A tyrosine on an exposed strand marks this site on the C-type lectin domain of halomucin, from Haloquadratum walsbyi. It offers a binder both a backbone to pair with and a ring to rest against.

Target sequence: YDGHYYEYVSDSVSFDTARSEAENRSHLGLEGYLATLTSEQEDDTIHQQFDQESWIGASDAETEGDWKWVTGPENGTLFWKDGSTQNGEYAGWEGGEPNSQNLDENYAEINFDDYTGWNDQVDNQGYLVEYG

The starting 66-residue minibinder: QKNKFGNSFYRTDTNVYDVDDKGRVWIRPLDGSAPIRELTEEDIRTSPEAARAFEILRAAWLKSLQ

The predicted pose of the binder on its target:
Amino acid sequence: YDGHYYEYVSDSVSFDTARSEAENRSHLGLEGYLATLTSEQEDDTIHQQFDQESWIGASDAETEGDWKWVTGPENGTLFWKDGSTQNGEYAGWEGGEPNSQNLDENYAEINFDDYTGWNDQVDNQGYLVEYG
Amino acid sequence: QKNKFGNSFYRTDTNVYDVDDKGRVWIRPLDGSAPIRELTEEDIRTSPEAARAFEILRAAWLKSLQ
């Protein structure tokens, strides 16, 4: 069956550490990766199930402003550039995001403050692992 | 009645499943057509999706006890 298993890990770590740890996890032979939220249904379900501030698997660190998935089965997929979605992909940014308040805010997160959409961030936090 | 989903869940195109601290596995339709309920032995026997969800979530629960 074509389902996905999700797990929140509360260890407060950098994005790079979170990505590496997620990719080193496995469950019943399924490899882990930082969650890639590629549809409104997936994004909505994740927000209904988890309320913890969490890394997800997107970054613009390679090219500022060019947001892509950098882990999981969607690795390399550009989904956001110049204020709009790319390649028919989904994006769930909070209104006004990503805004790069800090030059180093190159990584996507969910559940920042009272947000219902995604935010760009650099501070340490927990992370969401997807399997499947 | 909502069940507390804790730190994990399993999602398909149609359902969400989770497991509680006693190892009980629960199912909820994504479209909200029915409330959350506990998975039955008949569900597991007759639905390959439910059987897979049960396997994944019971393994996760057992790991959490160790």

The binder's first strand pairs with that tyrosine, target Tyr6, while its second helix lies across target Tyr5 and Leu28. Every structure and binding outcome here is computed rather than measured.

## Leucine at 60

What does Ala60→Leu do in the binder's second helix?

Prediction: It strongly destabilizes the complex. Alanine grazes target Tyr5 and His27, whereas leucine presses on Tyr5, perhaps crowding the helix away.

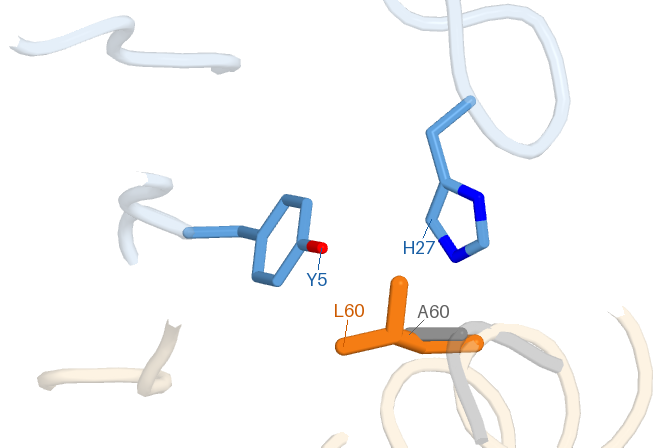
Ala60→Leu beside target Tyr5 and His27, with the old side chain gray, the new one orange and target residues blue. Throughout, dashed lines are the polar contacts of just the one model drawn; the text follows the consensus of the predictions, so the two can differ.

## Charges at 10 and 63

How does Tyr10→Arg + Lys63→Glu fare?

Prediction: Affinity is expected to fall. Arg10 forms a salt bridge with target Asp2 but gives up the ring's packing against target His4 and Tyr5. Binder position 63 only skims the target either way, so the strand mutation is the likelier cause.

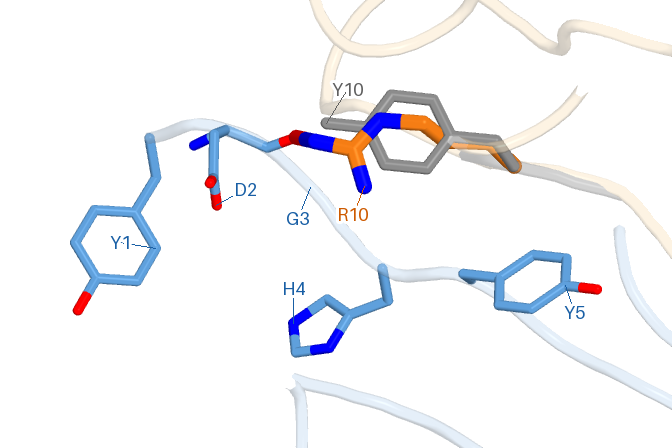
Tyr10→Arg beside target Asp2, Gly3, His4 and Tyr5.

## Positions 16 and 49

Does Val16→Leu + Glu49→Met make a difference?

Prediction: Computed binding is essentially unchanged, and the starting design remains the current lead. Leucine meets target Gln49 as valine does, while binder position 49 still only brushes target Tyr1.

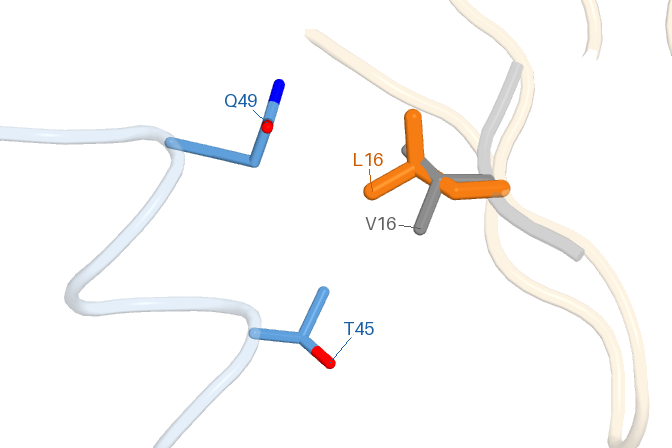
Val16→Leu near target Thr45 and Gln49.

## Histidine at 9

What follows from Phe9→His in the first strand?

Prediction: The calculation strongly disfavors it. Phe9 nestles among target Tyr6, Thr45, Ile46, Gln49 and Phe50. A polar ring probably suits this largely hydrophobic pocket poorly, though the variant cannot be placed reliably enough to check.

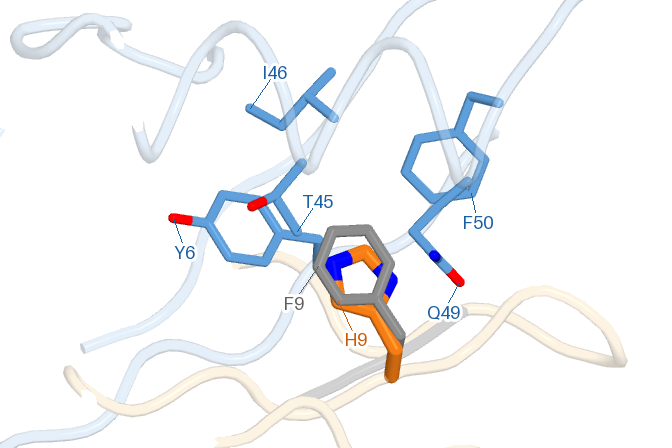
Phe9→His, laid onto the earlier pose, among target Tyr6, Ile46, Gln49 and Phe50.

## Isoleucine at 7

How does the loop before that strand take Asn7→Ile?

Prediction: Modelled affinity stays level, so the mutation is not kept. The backbone hydrogen bond to target Tyr8 survives while the side chain shifts from Tyr8 to target Phe50. Binder Phe9 loses contact with Phe50, so gains and losses may cancel.

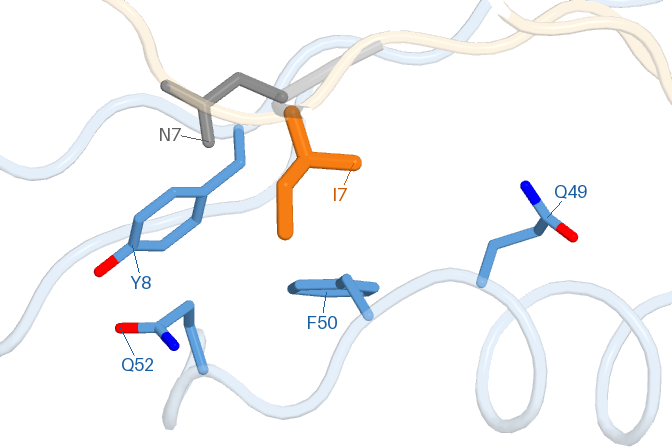
Asn7→Ile near target Tyr8 and Phe50.

## Positions 7 and 60

What about Asn7→Gln + Ala60→Leu?

Prediction: This variant is predicted to bind far more weakly. Glutamine preserves asparagine's contacts with target Tyr8, and Leu60 again bears on target Tyr5. Its result alone makes leucine the probable culprit.

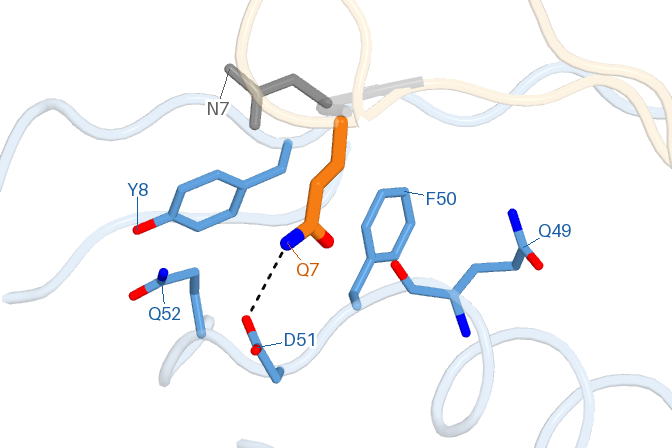
Asn7→Gln near target Tyr8 and Phe50.

## Positions 8 and 59

What happens with Ser8→Lys + Ala59→Met?

Prediction: The pair is expected to enhance affinity and becomes the current lead. Lys8 keeps serine's contact with target Tyr5 and brings positive charge near target Glu7. On the helix, Met59 reaches target His27 as well as Leu28, which alanine already touches. Either mutation could be responsible.

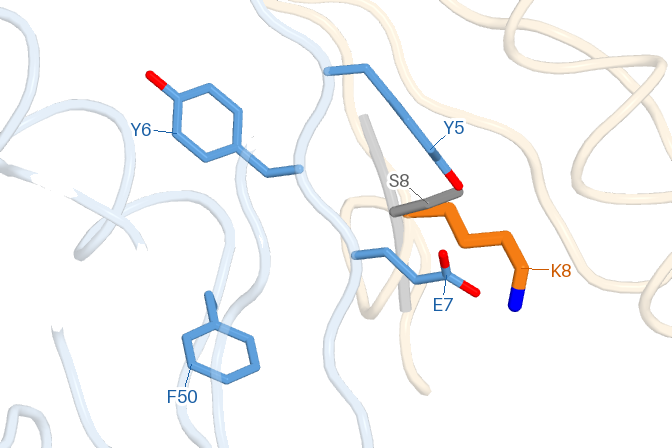
Ser8→Lys beside target Tyr5 and Glu7.

## Positions 9 and 13

Where does Phe9→Leu + Asp13→Asn leave the design?

Prediction: Computed binding is about the same, and neither mutation is retained. Leucine loses target Ile46 but still meets Tyr6, Gln49 and Phe50, suggesting that the pocket accepts a nonaromatic hydrophobe. Binder position 13 loses only a glancing contact with target Gln41.

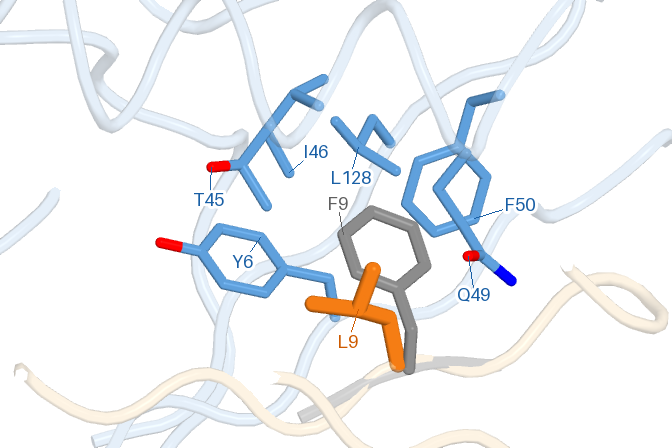
Phe9→Leu among target Tyr6, Ile46, Gln49 and Phe50.

## Positions 5 and 28

How does Phe5→Lys + Arg28→Ala compare?

Prediction: The calculation has no clear preference, so the current lead stands. Alanine drops arginine's hydrogen bonds to target Gln48 and Gln49. Lys5 may compensate by bonding to the Gln48 backbone, whereas Phe5 has no lasting contact.

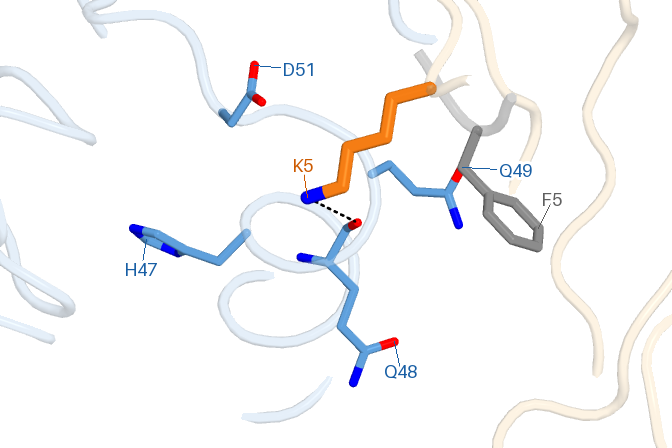
Phe5→Lys near target Gln48 and Gln49.

## Methionine at 11

What is the effect of Arg11→Met in the first strand?

Prediction: It stabilizes the modelled complex and joins the current lead. Methionine keeps the backbone pairing with target His4 and the packing against target Glu42 and Thr45. It gives up a salt bridge to Glu42 and trades a hydrogen bond to target Tyr6 for nonpolar contact. A neutral chain may be cheaper to bury here.

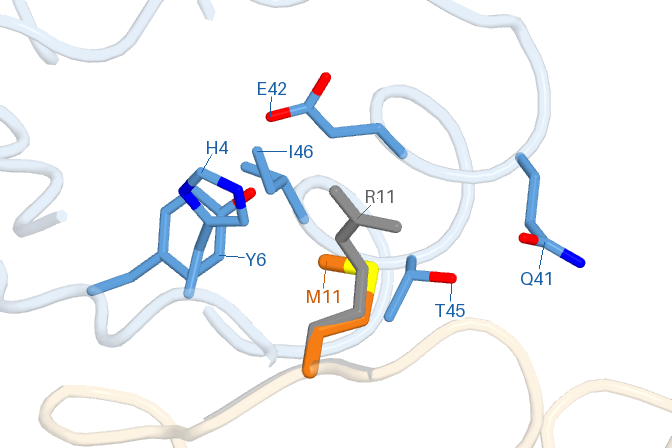
Arg11→Met among target His4, Tyr6, Glu42 and Thr45.

## Arginine at 10

What does Tyr10→Arg do on its own?

Prediction: Computed binding is reduced. Arginine again bridges to target Asp2, but loses packing against target His4 and Tyr5 and a hydrogen bond to the target's Gly3 backbone. The ring's fit seems worth more than the charge pair.

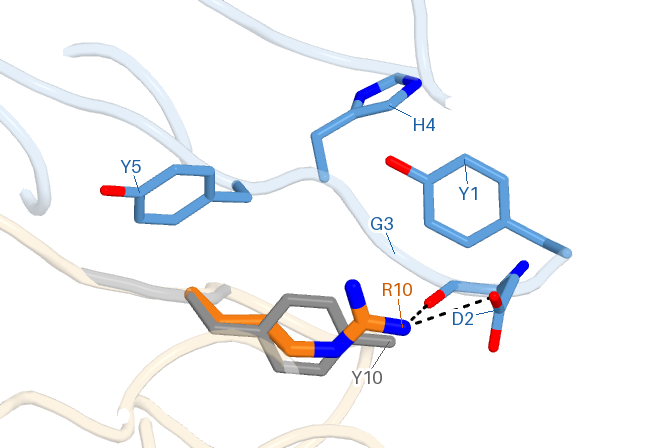
Tyr10→Arg alongside target Asp2, Gly3, His4 and Tyr5.

## Positions 3 and 8

How does the complex respond to Asn3→Asp + Lys8→Tyr?

Prediction: The pair is predicted to destabilize it. Tyr8 on the binder lies against target Tyr5 and Glu7 but cannot form lysine's salt bridge to Glu7. Binder position 3 also lets go of target Gln49, so either loss may matter.

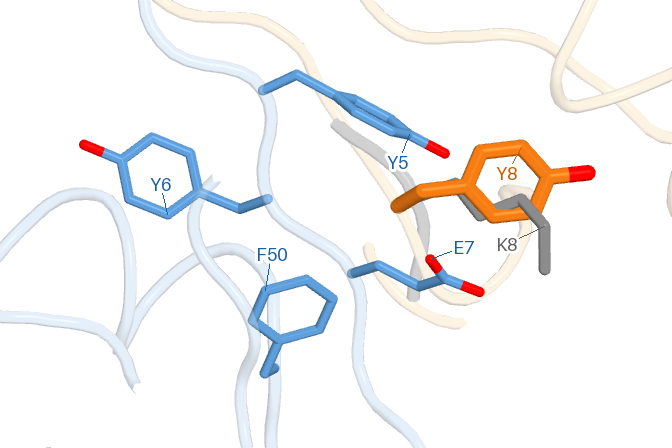
Lys8→Tyr beside target Tyr5 and Glu7.

## Lysine at 52

Does Arg52→Lys in the second helix matter?

Prediction: Expected affinity hardly moves, and arginine stays. It only grazes target Leu30 and lysine makes no steady contact, so little appears to be at stake.

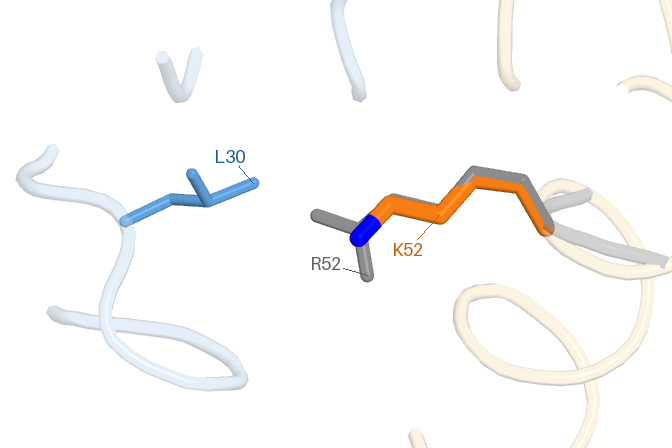
Arg52→Lys near target Leu30.

## Positions 7 and 9

What comes of Asn7→Thr + Phe9→Leu?

Prediction: Modelled binding is much the same, leaving the current lead in place. Threonine preserves the backbone bond and packing with target Tyr8. Leucine again occupies the pocket without reaching target Ile46.

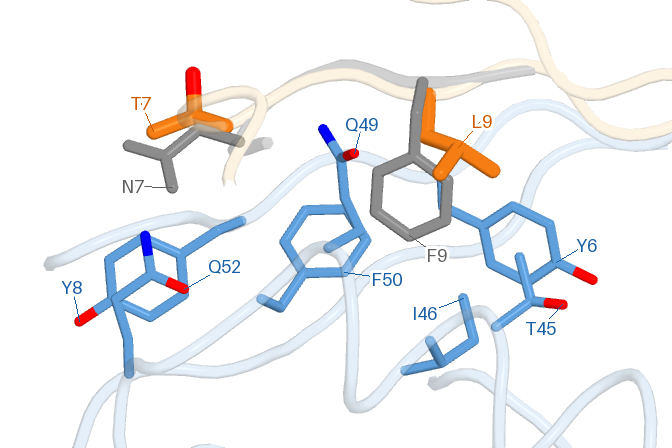
Asn7→Thr + Phe9→Leu with target Tyr6, Tyr8, Ile46 and Phe50.

## Positions 1 and 55

How does Gln1→Ser + Glu55→Trp perform?

Prediction: It is neither favored nor disfavored, and is set aside. The binder's first residue goes from no steady contact to skimming target Gln52. Tryptophan rests on target Leu28 as glutamate does. New contacts from the binder's opening loop may offset helix packing lost at target His27.

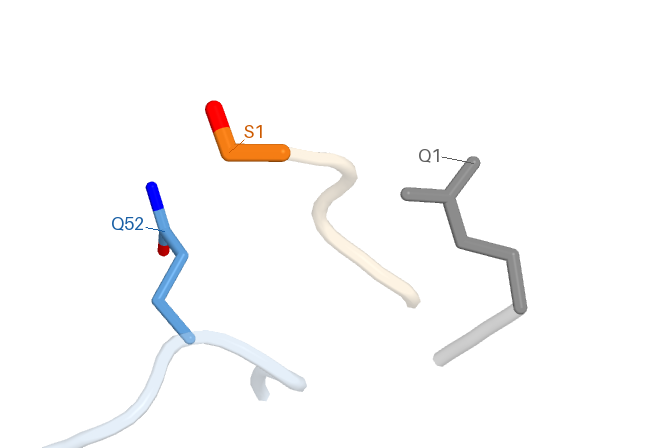
Gln1→Ser near target Gln52, with the old binder laid onto the new pose.

## Positions 5 and 7

What does Phe5→Lys + Asn7→His do to the opening loop?

Prediction: The variant is predicted to bind more tightly and becomes the current lead. His7 retains asparagine's backbone bond and packing with target Tyr8 while adding target Phe50. Lys5 just brushes target Gln49. Spanning both aromatic rings is a plausible explanation, but histidine is never tested alone.

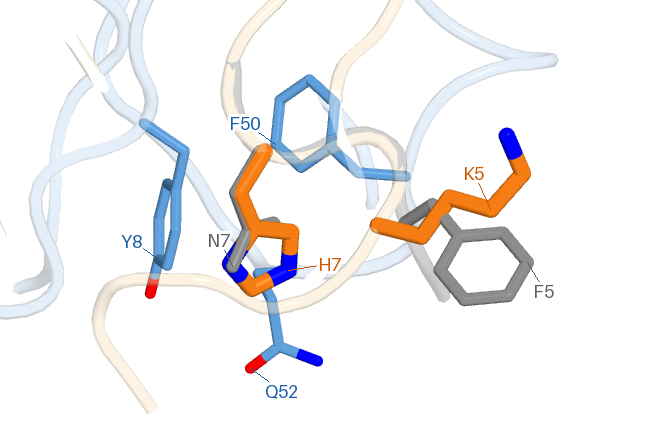
Phe5→Lys + Asn7→His near target Tyr8, Phe50 and Gln52.

## Tyrosine at 9

What happens when Phe9→Tyr adds a hydroxyl?

Prediction: Affinity is expected to drop sharply. The ring still meets target Tyr6, Gln49 and Phe50 but loses target Ile46 and Leu128. Since leucine manages without Ile46, the likelier problem is fitting a polar hydroxyl into the pocket.

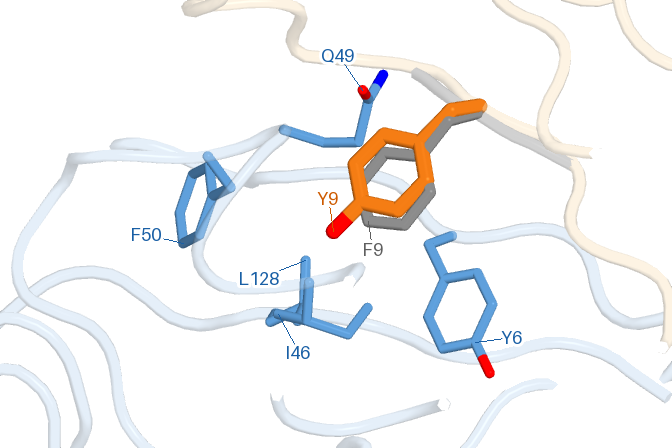
Phe9→Tyr among target Tyr6, Ile46, Phe50 and Leu128.

## What this target wants

The best design carries Phe5→Lys + Asn7→His + Ser8→Lys + Arg11→Met + Ala59→Met. It is predicted to bind far more tightly than the start, with a confidently modelled interface.

Final sequence: QKNKKGHKFYMTDTNVYDVDDKGRVWIRPLDGSAPIRELTEEDIRTSPEAARAFEILRMAWLKSLQ

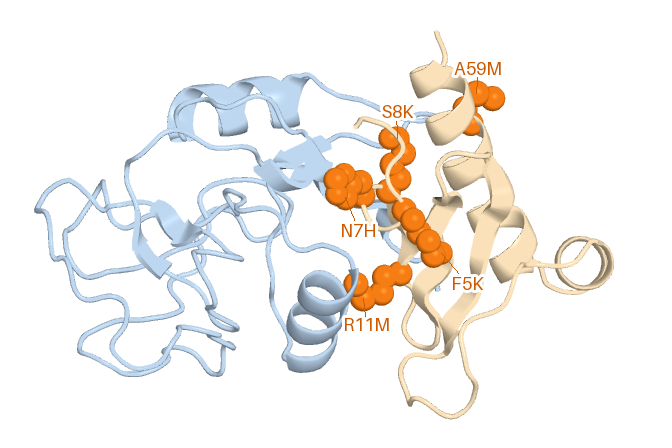
The final complex, with the target pale blue, the binder pale orange and side chains that differ from the start as orange spheres.

The predictions favor a binder whose backbone at positions 7, 9 and 11 pairs with target Tyr8, Tyr6 and His4. Along that stretch they prefer a nonpolar anchor at 9 (phenylalanine, with leucine tolerated), tyrosine over arginine at 10, and methionine over arginine at 11. At both 10 and 11, packing appears to count for more than a salt bridge.

They also favor designs with His7 against target Tyr8 and Phe50, Lys8 near target Glu7, and Met59 over target His27 and Leu28, although each arrives with a partner mutation. Binder Ile56, Leu57 and a small Ala60 complete the helix face over target Tyr5. Above all, the calculations argue against polar rings at position 9 and the bulk of leucine at position 60.